The starting design is a helical minibinder of 69 residues, set against the ribosomal silencing factor RsfS from Alphaproteobacteria. Every structure and binding effect described here comes from computation, not from measurement.

The target's sequence: MTTQADRTAKTAETAPVIAKGGDATSEALESLITGLLEDDKAEDIISIDLRGKSSVTDFMIIASGRSHRHVGAIADHVIRALKESGHGRARAEGLATADWVLIDAGDVVVHLFRPEVRTFYNLERMWSVDSPEKPEG

The starting binder: GAAERQAIRDLLMKVARKVEEGLAEHRRASESGEPTEKIPQRVQDLFALVHYIIIDGPKALAEYRAANN

Co-folded model of the target and the binder:
């Protein structure tokens, strides 16, 4: 039985243009990976746009899996799909324990967590909850 | 440029591997029944280093290089 994908992914993808030059490749990669995560029923998917904020990568995607096996399966699927789509061979760390898997896809970095590990490290809070700084408004 | 970005990501993956090693050790200790803390401080520090690399990769890379000389 397929579970419904949580579509809480932020539409940080470019709404405006499909064929604008330059930046479209990282945005397309972000959308591809978000779609794969949704297809595999990853939970609580968050996409953080790091362009202009970090030198490491353009987007950071964070999601959860329901079990160690689910986390591993999602990671394997992302890596295979990226290879088949011509985005090259992503690197991954963490597959052995599947508590936290980090996938380096170049312009996108993906974090896959077991929920209890994700809550403990709270990585996305440092980027999205603090976001825009006008909260004290 | 591109070479620096790649070097920063290389450092990120190296630290991520250390986090994985620490998580694996923690799991093994838990399986042996030893009363261990939830997650060792060293693993917590390594994860904070992951965050630092993401926030300020060039500085983290420079510090890493200095420490390995």
């Amino acid at each position: 039985m397929t579970t419904q994908a949580d579509r809480t992914a932020k539409t940080a993808e470019t709404a405006p243009v499909i064929a604008k030059g330059g930046d479209a490749t990282s945005e397309a990669l972000e959308s591809l990976i978000t779609g794969l995560l949704e297809d595999d029923k990853a939970e609580d998917i968050i996409s953080i746009d790091l362009r202009g904020k970090s030198s490491v990568t353009d987007f950071m995607i964070i999601a959860s899996g329901r079990s160690h096996r689910h986390v591993g399966a999602i990671a394997d699927h992302v890596i295979r799909a990226l290879k088949e789509s011509g985005h090259g061979r992503a690197r991954a760390e963490g597959l052995a324990t599947a508590d936290w898997v980090l996938i380096d896809a170049g312009d996108v970095v993906v974090h896959l967590f077991r929920p209890e590990v994700r809550t403990f490290y709270n990585l996305e809070r440092m980027w999205s909850v603090d976001s825009p700084e006008k909260p004290e408004g | 440029g591109a070479a620096e970005r790649q070097a920063i990501r290389d450092l990120l993956m190296k630290v991520a591997r250390k986090v994985e090693e620490g998580l694996a050790e923690h799991r093994r200790a838990s399986e042996s029944g030893e009363p261990t803390e939830k997650i060792p401080q060293r693993v917590q520090d390594l994860f904070a280093l992951v965050h630092y690399i993401i926030i300020d990769g060039p500085k983290a890379l420079a510090e890493y290089r200095a420490a390995n000389n």

The binder's first helix lies across the target's strands, with Leu12, Met13 and Ala16 around target Leu102, while binder Glu20 and Arg27 reach the loop bearing target Thr97. The second helix brings Phe47, His51 and Ile55 to a hydrophobic surface that includes the target's Trp100, Tyr121, Met126 and Trp127. Each mutant is made from, and compared with, the incumbent, meaning the best design so far.

With phenylalanine in place of Met13, the modelled interaction gets weaker. The ring keeps methionine's neighbours on the target and adds Ile103, but binder Ala16 loses contact with target Leu102. A rigid ring may fit these strands less comfortably than a flexible chain.

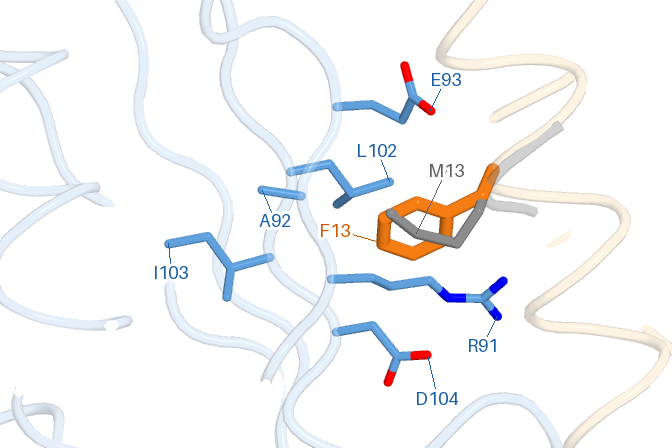
Phenylalanine (orange) in place of binder Met13 (gray), with target residues including Arg91, Glu93 and Leu102 in blue. In every panel, a dashed line is a polar contact in that particular model; the description keeps to bonds found in a majority of the models.

Leucine in place of Phe47 comes out behind in the prediction. Phenylalanine meets the target's Trp100, Phe113 and Tyr121, whereas leucine reaches only Tyr121, probably leaving this aromatic patch poorly filled.

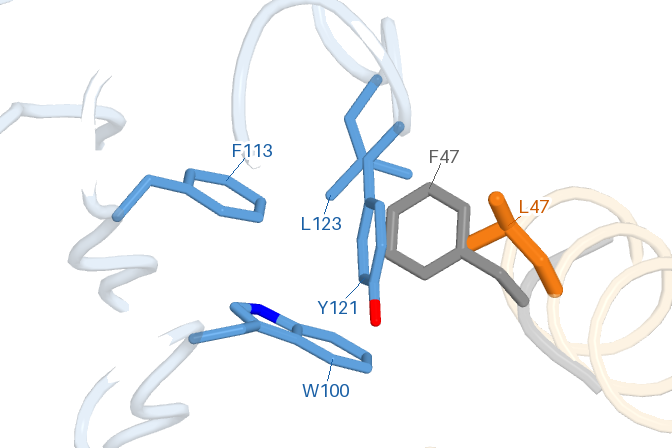
Leucine in place of Phe47, with target Trp100, Phe113 and Tyr121.

Glutamate in place of Ile55 leaves predicted affinity about the same, so the incumbent stays. Either side chain rests against target Trp127, suggesting that glutamate's carbon stem can stand in for isoleucine here.

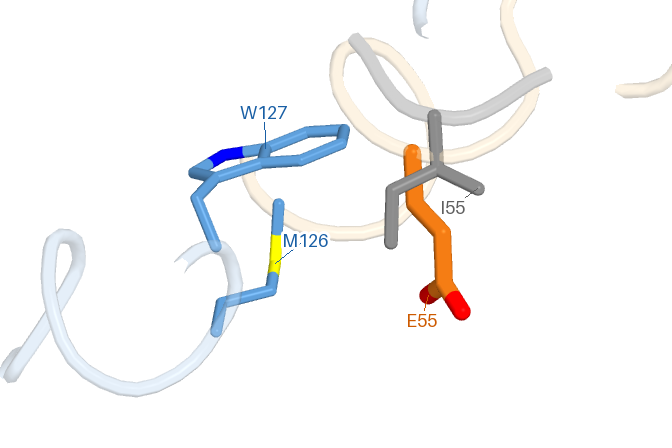
Glutamate in place of Ile55, beside target Met126 and Trp127.

Asparagine in place of Glu20 comes out roughly level in the prediction and is not kept. Glutamate's hydrogen bonds to target Ala96 and Thr97 give way to a bond with the backbone of target Trp100, which may offset the loss.

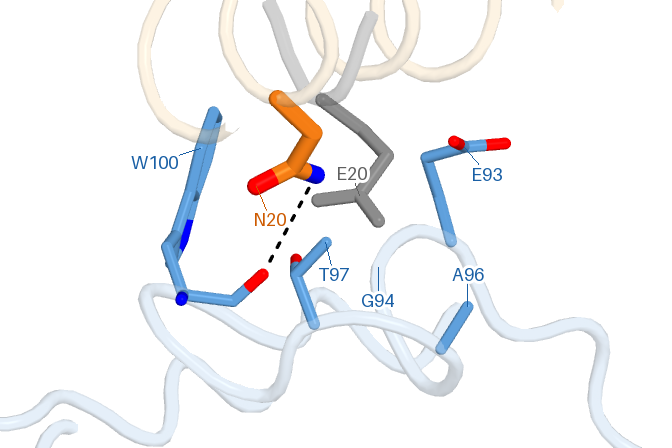
Asparagine in place of Glu20, with target Ala96, Thr97 and Trp100.

A mutant combining histidine in place of Arg17, tyrosine in place of Arg27 and tyrosine in place of Ile53 has far lower predicted affinity. His17 stays against target Glu93 and adds a hydrogen bond, while position 53 only grazes target Val56 either way. Tyr27 trades arginine's salt bridge with target Asp99 for a hydrogen bond, and loses the links to the target's His68 and Thr97 backbone. That could be costly, but the substitutions are not tested separately.

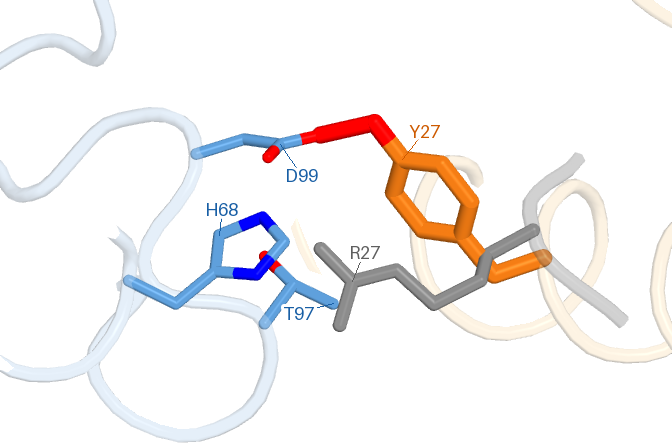
Tyrosine in place of Arg27, with target His68, Thr97 and Asp99.

Lysine in place of Glu20 is expected to reduce affinity. Like asparagine, it leaves target Thr97 and bonds to the backbone of target Trp100. Since asparagine makes that exchange without an evident penalty, lysine's length or positive charge is the likelier problem.

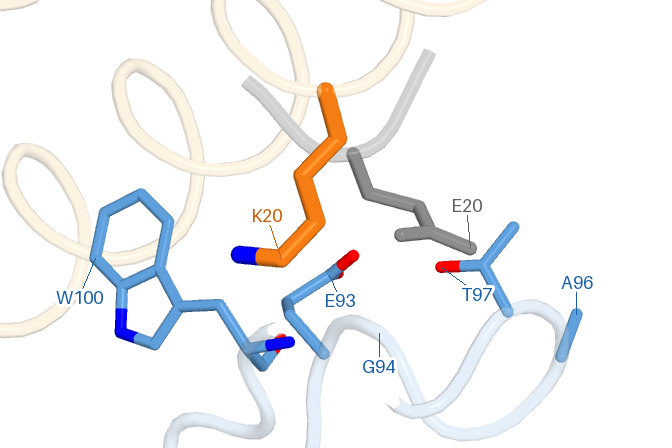
Lysine in place of Glu20, with target Glu93, Gly94, Thr97 and Trp100.

With aspartate in place of Glu20, the modelled interaction gets stronger, and this mutant becomes the incumbent. Aspartate gives up the bond to target Ala96 but still hydrogen-bonds to the side chain and backbone of target Thr97. Being a carbon shorter, it may hold this loop with less flexibility to surrender on binding.

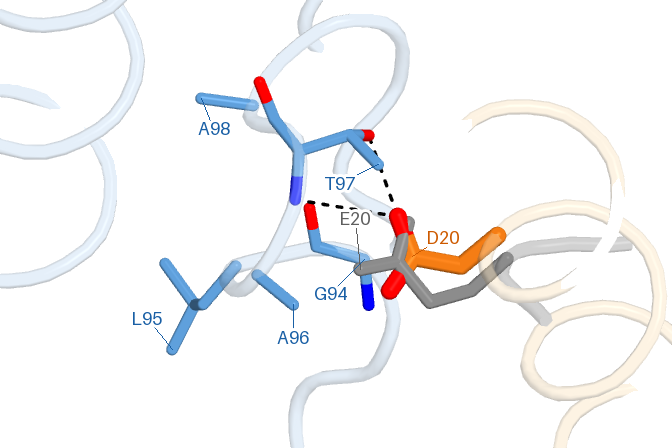
Aspartate in place of Glu20, beside target residues Gly94 through Ala98.

Predicted affinity is lower with tyrosine in place of Phe47. On the target, the new ring keeps Tyr121 and picks up Phe120 but loses Trp100. Accommodating the polar hydroxyl may steer it away from the tryptophan.

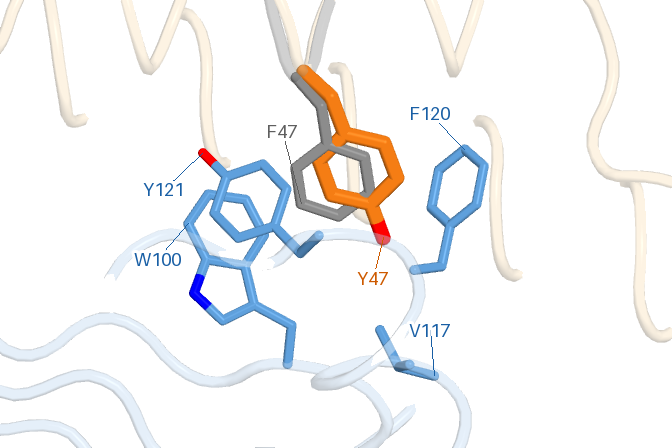
Tyrosine in place of Phe47, with target Trp100, Phe120 and Tyr121.

Leucine in place of Ile55 makes little difference to the modelled interaction, and the incumbent stands. Both isomers offer target Trp127 a similar hydrophobic surface.

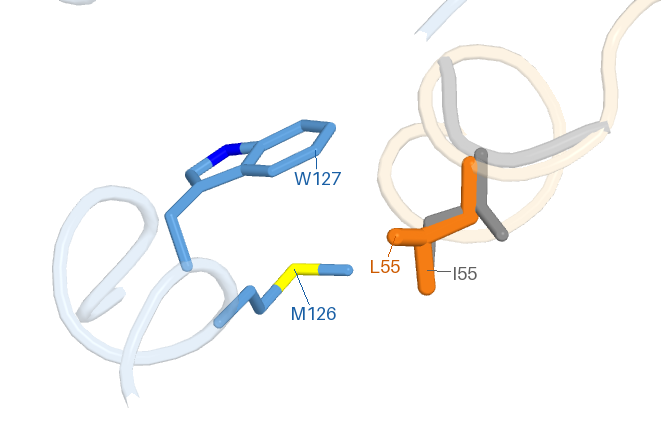
Leucine in place of Ile55, near target Met126 and Trp127.

Valine in place of Phe47 comes out behind in the prediction. It touches the target's Phe120 and Tyr121 but not Trp100. Leucine and tyrosine also lose that tryptophan, which suggests that phenylalanine's value lies in bridging it to Tyr121.

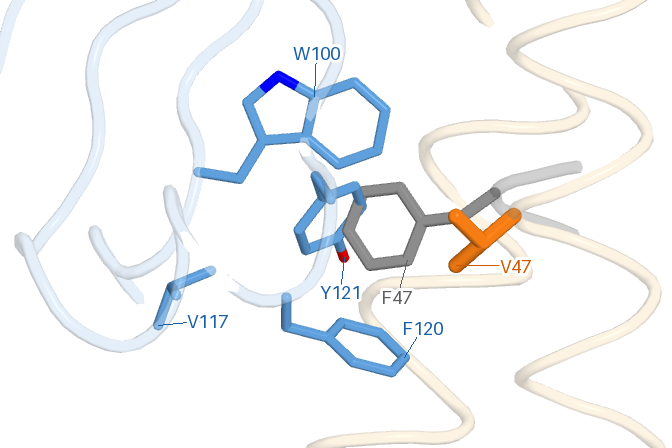
Valine in place of Phe47, with target Trp100, Phe120 and Tyr121.

Together, serine in place of Arg9, phenylalanine in place of His26 and leucine in place of His51 are expected to enhance affinity, and all three join Asp20 in the incumbent. Arg9 has a salt bridge to target Asp104 and backbone bonds to target Val56 and Gly106. Ser9 instead hydrogen-bonds to target Arg91 and Asp104, while binder Arg5 leaves its old partners to take over much of Arg9's role.

Phe26 meets target Phe120, where histidine has no consistent partner. Leu51 keeps target Met126 and exchanges target Leu123 for Met60 and Trp127, nonpolar surroundings that suit leucine. Any of these changes could contribute, and none can be credited alone.

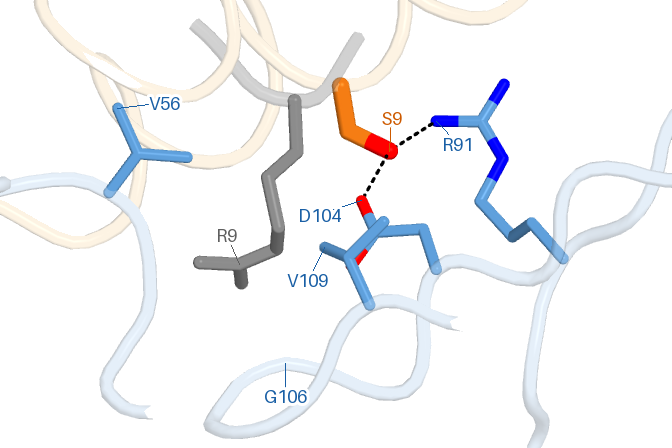
Serine in place of Arg9, with target Val56, Arg91, Asp104 and Gly106.

On this new background, leucine in place of Ile55 again leaves predicted affinity essentially unchanged and is not adopted. Both residues now touch target Leu50 as well as Trp127, so the exact branching seems unimportant.

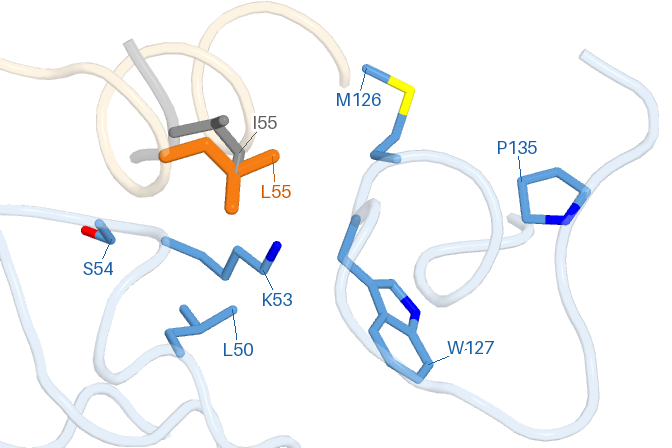
Leucine in place of Ile55, with target residues including Leu50 and Trp127.

The modelled interaction gets weaker with leucine in place of Ala16. The position still meets the target's Glu93, Trp100 and Leu102, but binder Met13, Asp20 and Phe47 lose touch with target Leu102, Gly94 and Phe113, respectively. The extra bulk probably props the surfaces apart.

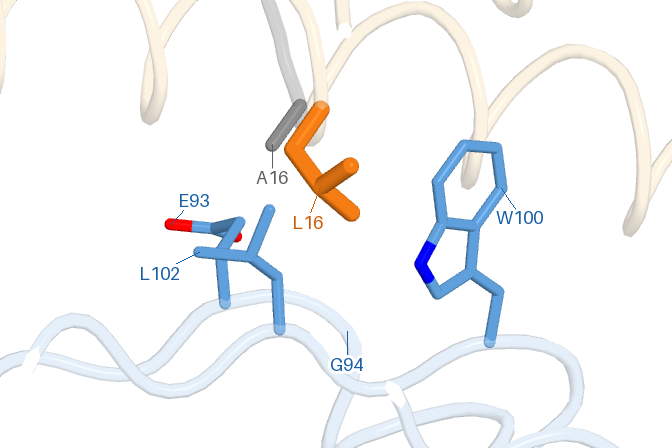
Leucine in place of Ala16, with target Glu93, Trp100 and Leu102.

A mutant with asparagine in place of Arg5, leucine in place of Gln44 and isoleucine in place of Leu51 comes out far behind in the prediction. Asn5 finds no lasting partner, forfeiting arginine's salt bridge to target Asp104 and its backbone bonds to target Val56 and Gly106. Ile51 loses the target's Met126 and Trp127 and only brushes Met60 and His111. Leu44 keeps target Tyr121 and adds Phe120. The losses at positions 5 and 51 are plausible causes, though their shares are unknown.

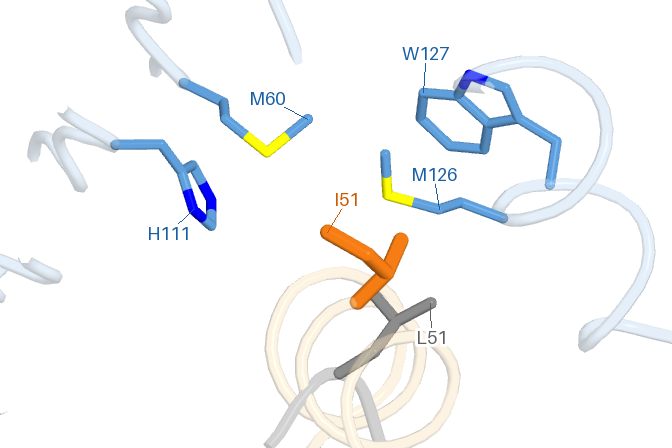
Isoleucine in place of Leu51, with target Met60, His111, Met126 and Trp127.

Isoleucine in place of Gln44 has about the same predicted affinity, so glutamine stays. Contact with target Tyr121 gives way to a glancing touch on target Arg125, suggesting that this side chain contributes little.

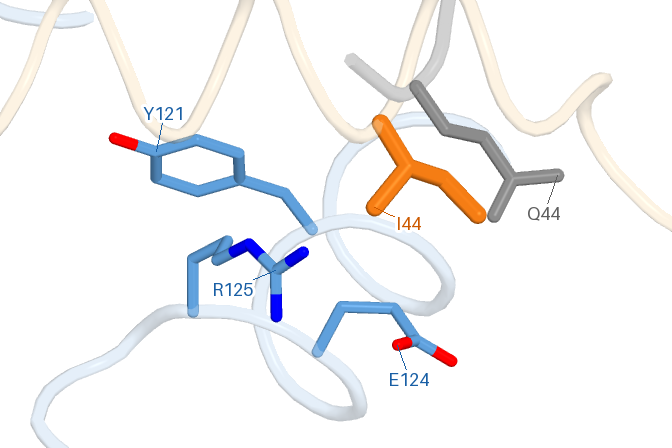
Isoleucine in place of Gln44, near target Tyr121, Glu124 and Arg125.

Predicted affinity is higher with arginine in place of Pro40, and the substitution is carried forward. Proline makes no sustained contact, whereas arginine lies against target Phe120, which binder Ile39 no longer touches. Arginine's long stem and flat, charged tip both suit an aromatic ring, although removing proline could also alter the helix.

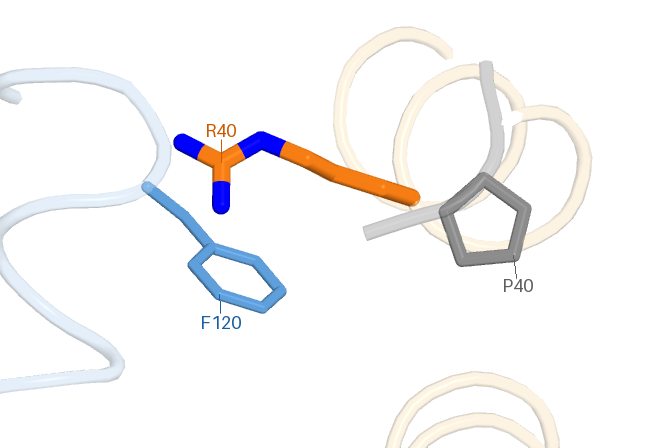
Arginine in place of Pro40, beside target Phe120.

Lysine in place of Arg17 comes out about even in the prediction, leaving the incumbent as it is. Lysine loses the salt bridge to target Glu93 and scarcely reaches that residue, while binder Leu23 gains contact with target Asp99. The contacts do not clearly explain why the loss costs so little.

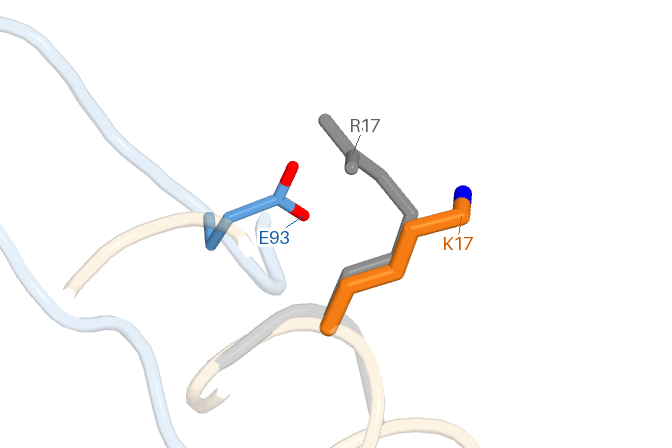
Lysine in place of Arg17, beside target Glu93.

The best design overall carries Ser9, Asp20, Phe26, Arg40 and Leu51. It comes out far ahead of the starting design in the prediction, and its interface is modelled with confidence.

Its sequence: GAAERQAISDLLMKVARKVDEGLAEFRRASESGEPTEKIRQRVQDLFALVLYIIIDGPKALAEYRAANN

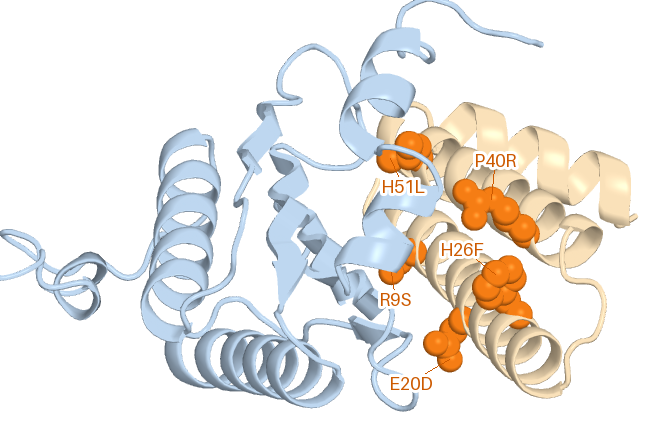
The final complex, with the target in pale blue, the binder in pale orange and the side chains that differ from the start as orange spheres.

Against this target, the predictions favor a closely fitted hydrophobic centre. On the binder, that means phenylalanine at 47 to span target Trp100 and Tyr121, small alanine at 16 and flexible methionine at 13 over the strands. Leucine at 51 meets the target's Met60 and Met126, and phenylalanine at 26 joins arginine at 40 around target Phe120, though of those three only Arg40 shows a gain on its own.

Around that centre, they favor a short acidic side chain at binder position 20 for target Thr97. The best design also pairs its Arg5 and Ser9 with target Asp104 and its Arg27 with target Asp99, choices supported only by combined substitutions. Binder positions 17, 44 and 55 tolerate the single substitutions tried. The changes to avoid are extra bulk at 16, a rigid ring at 13, lysine at 20 and any replacement at 47 that lets go of target Trp100.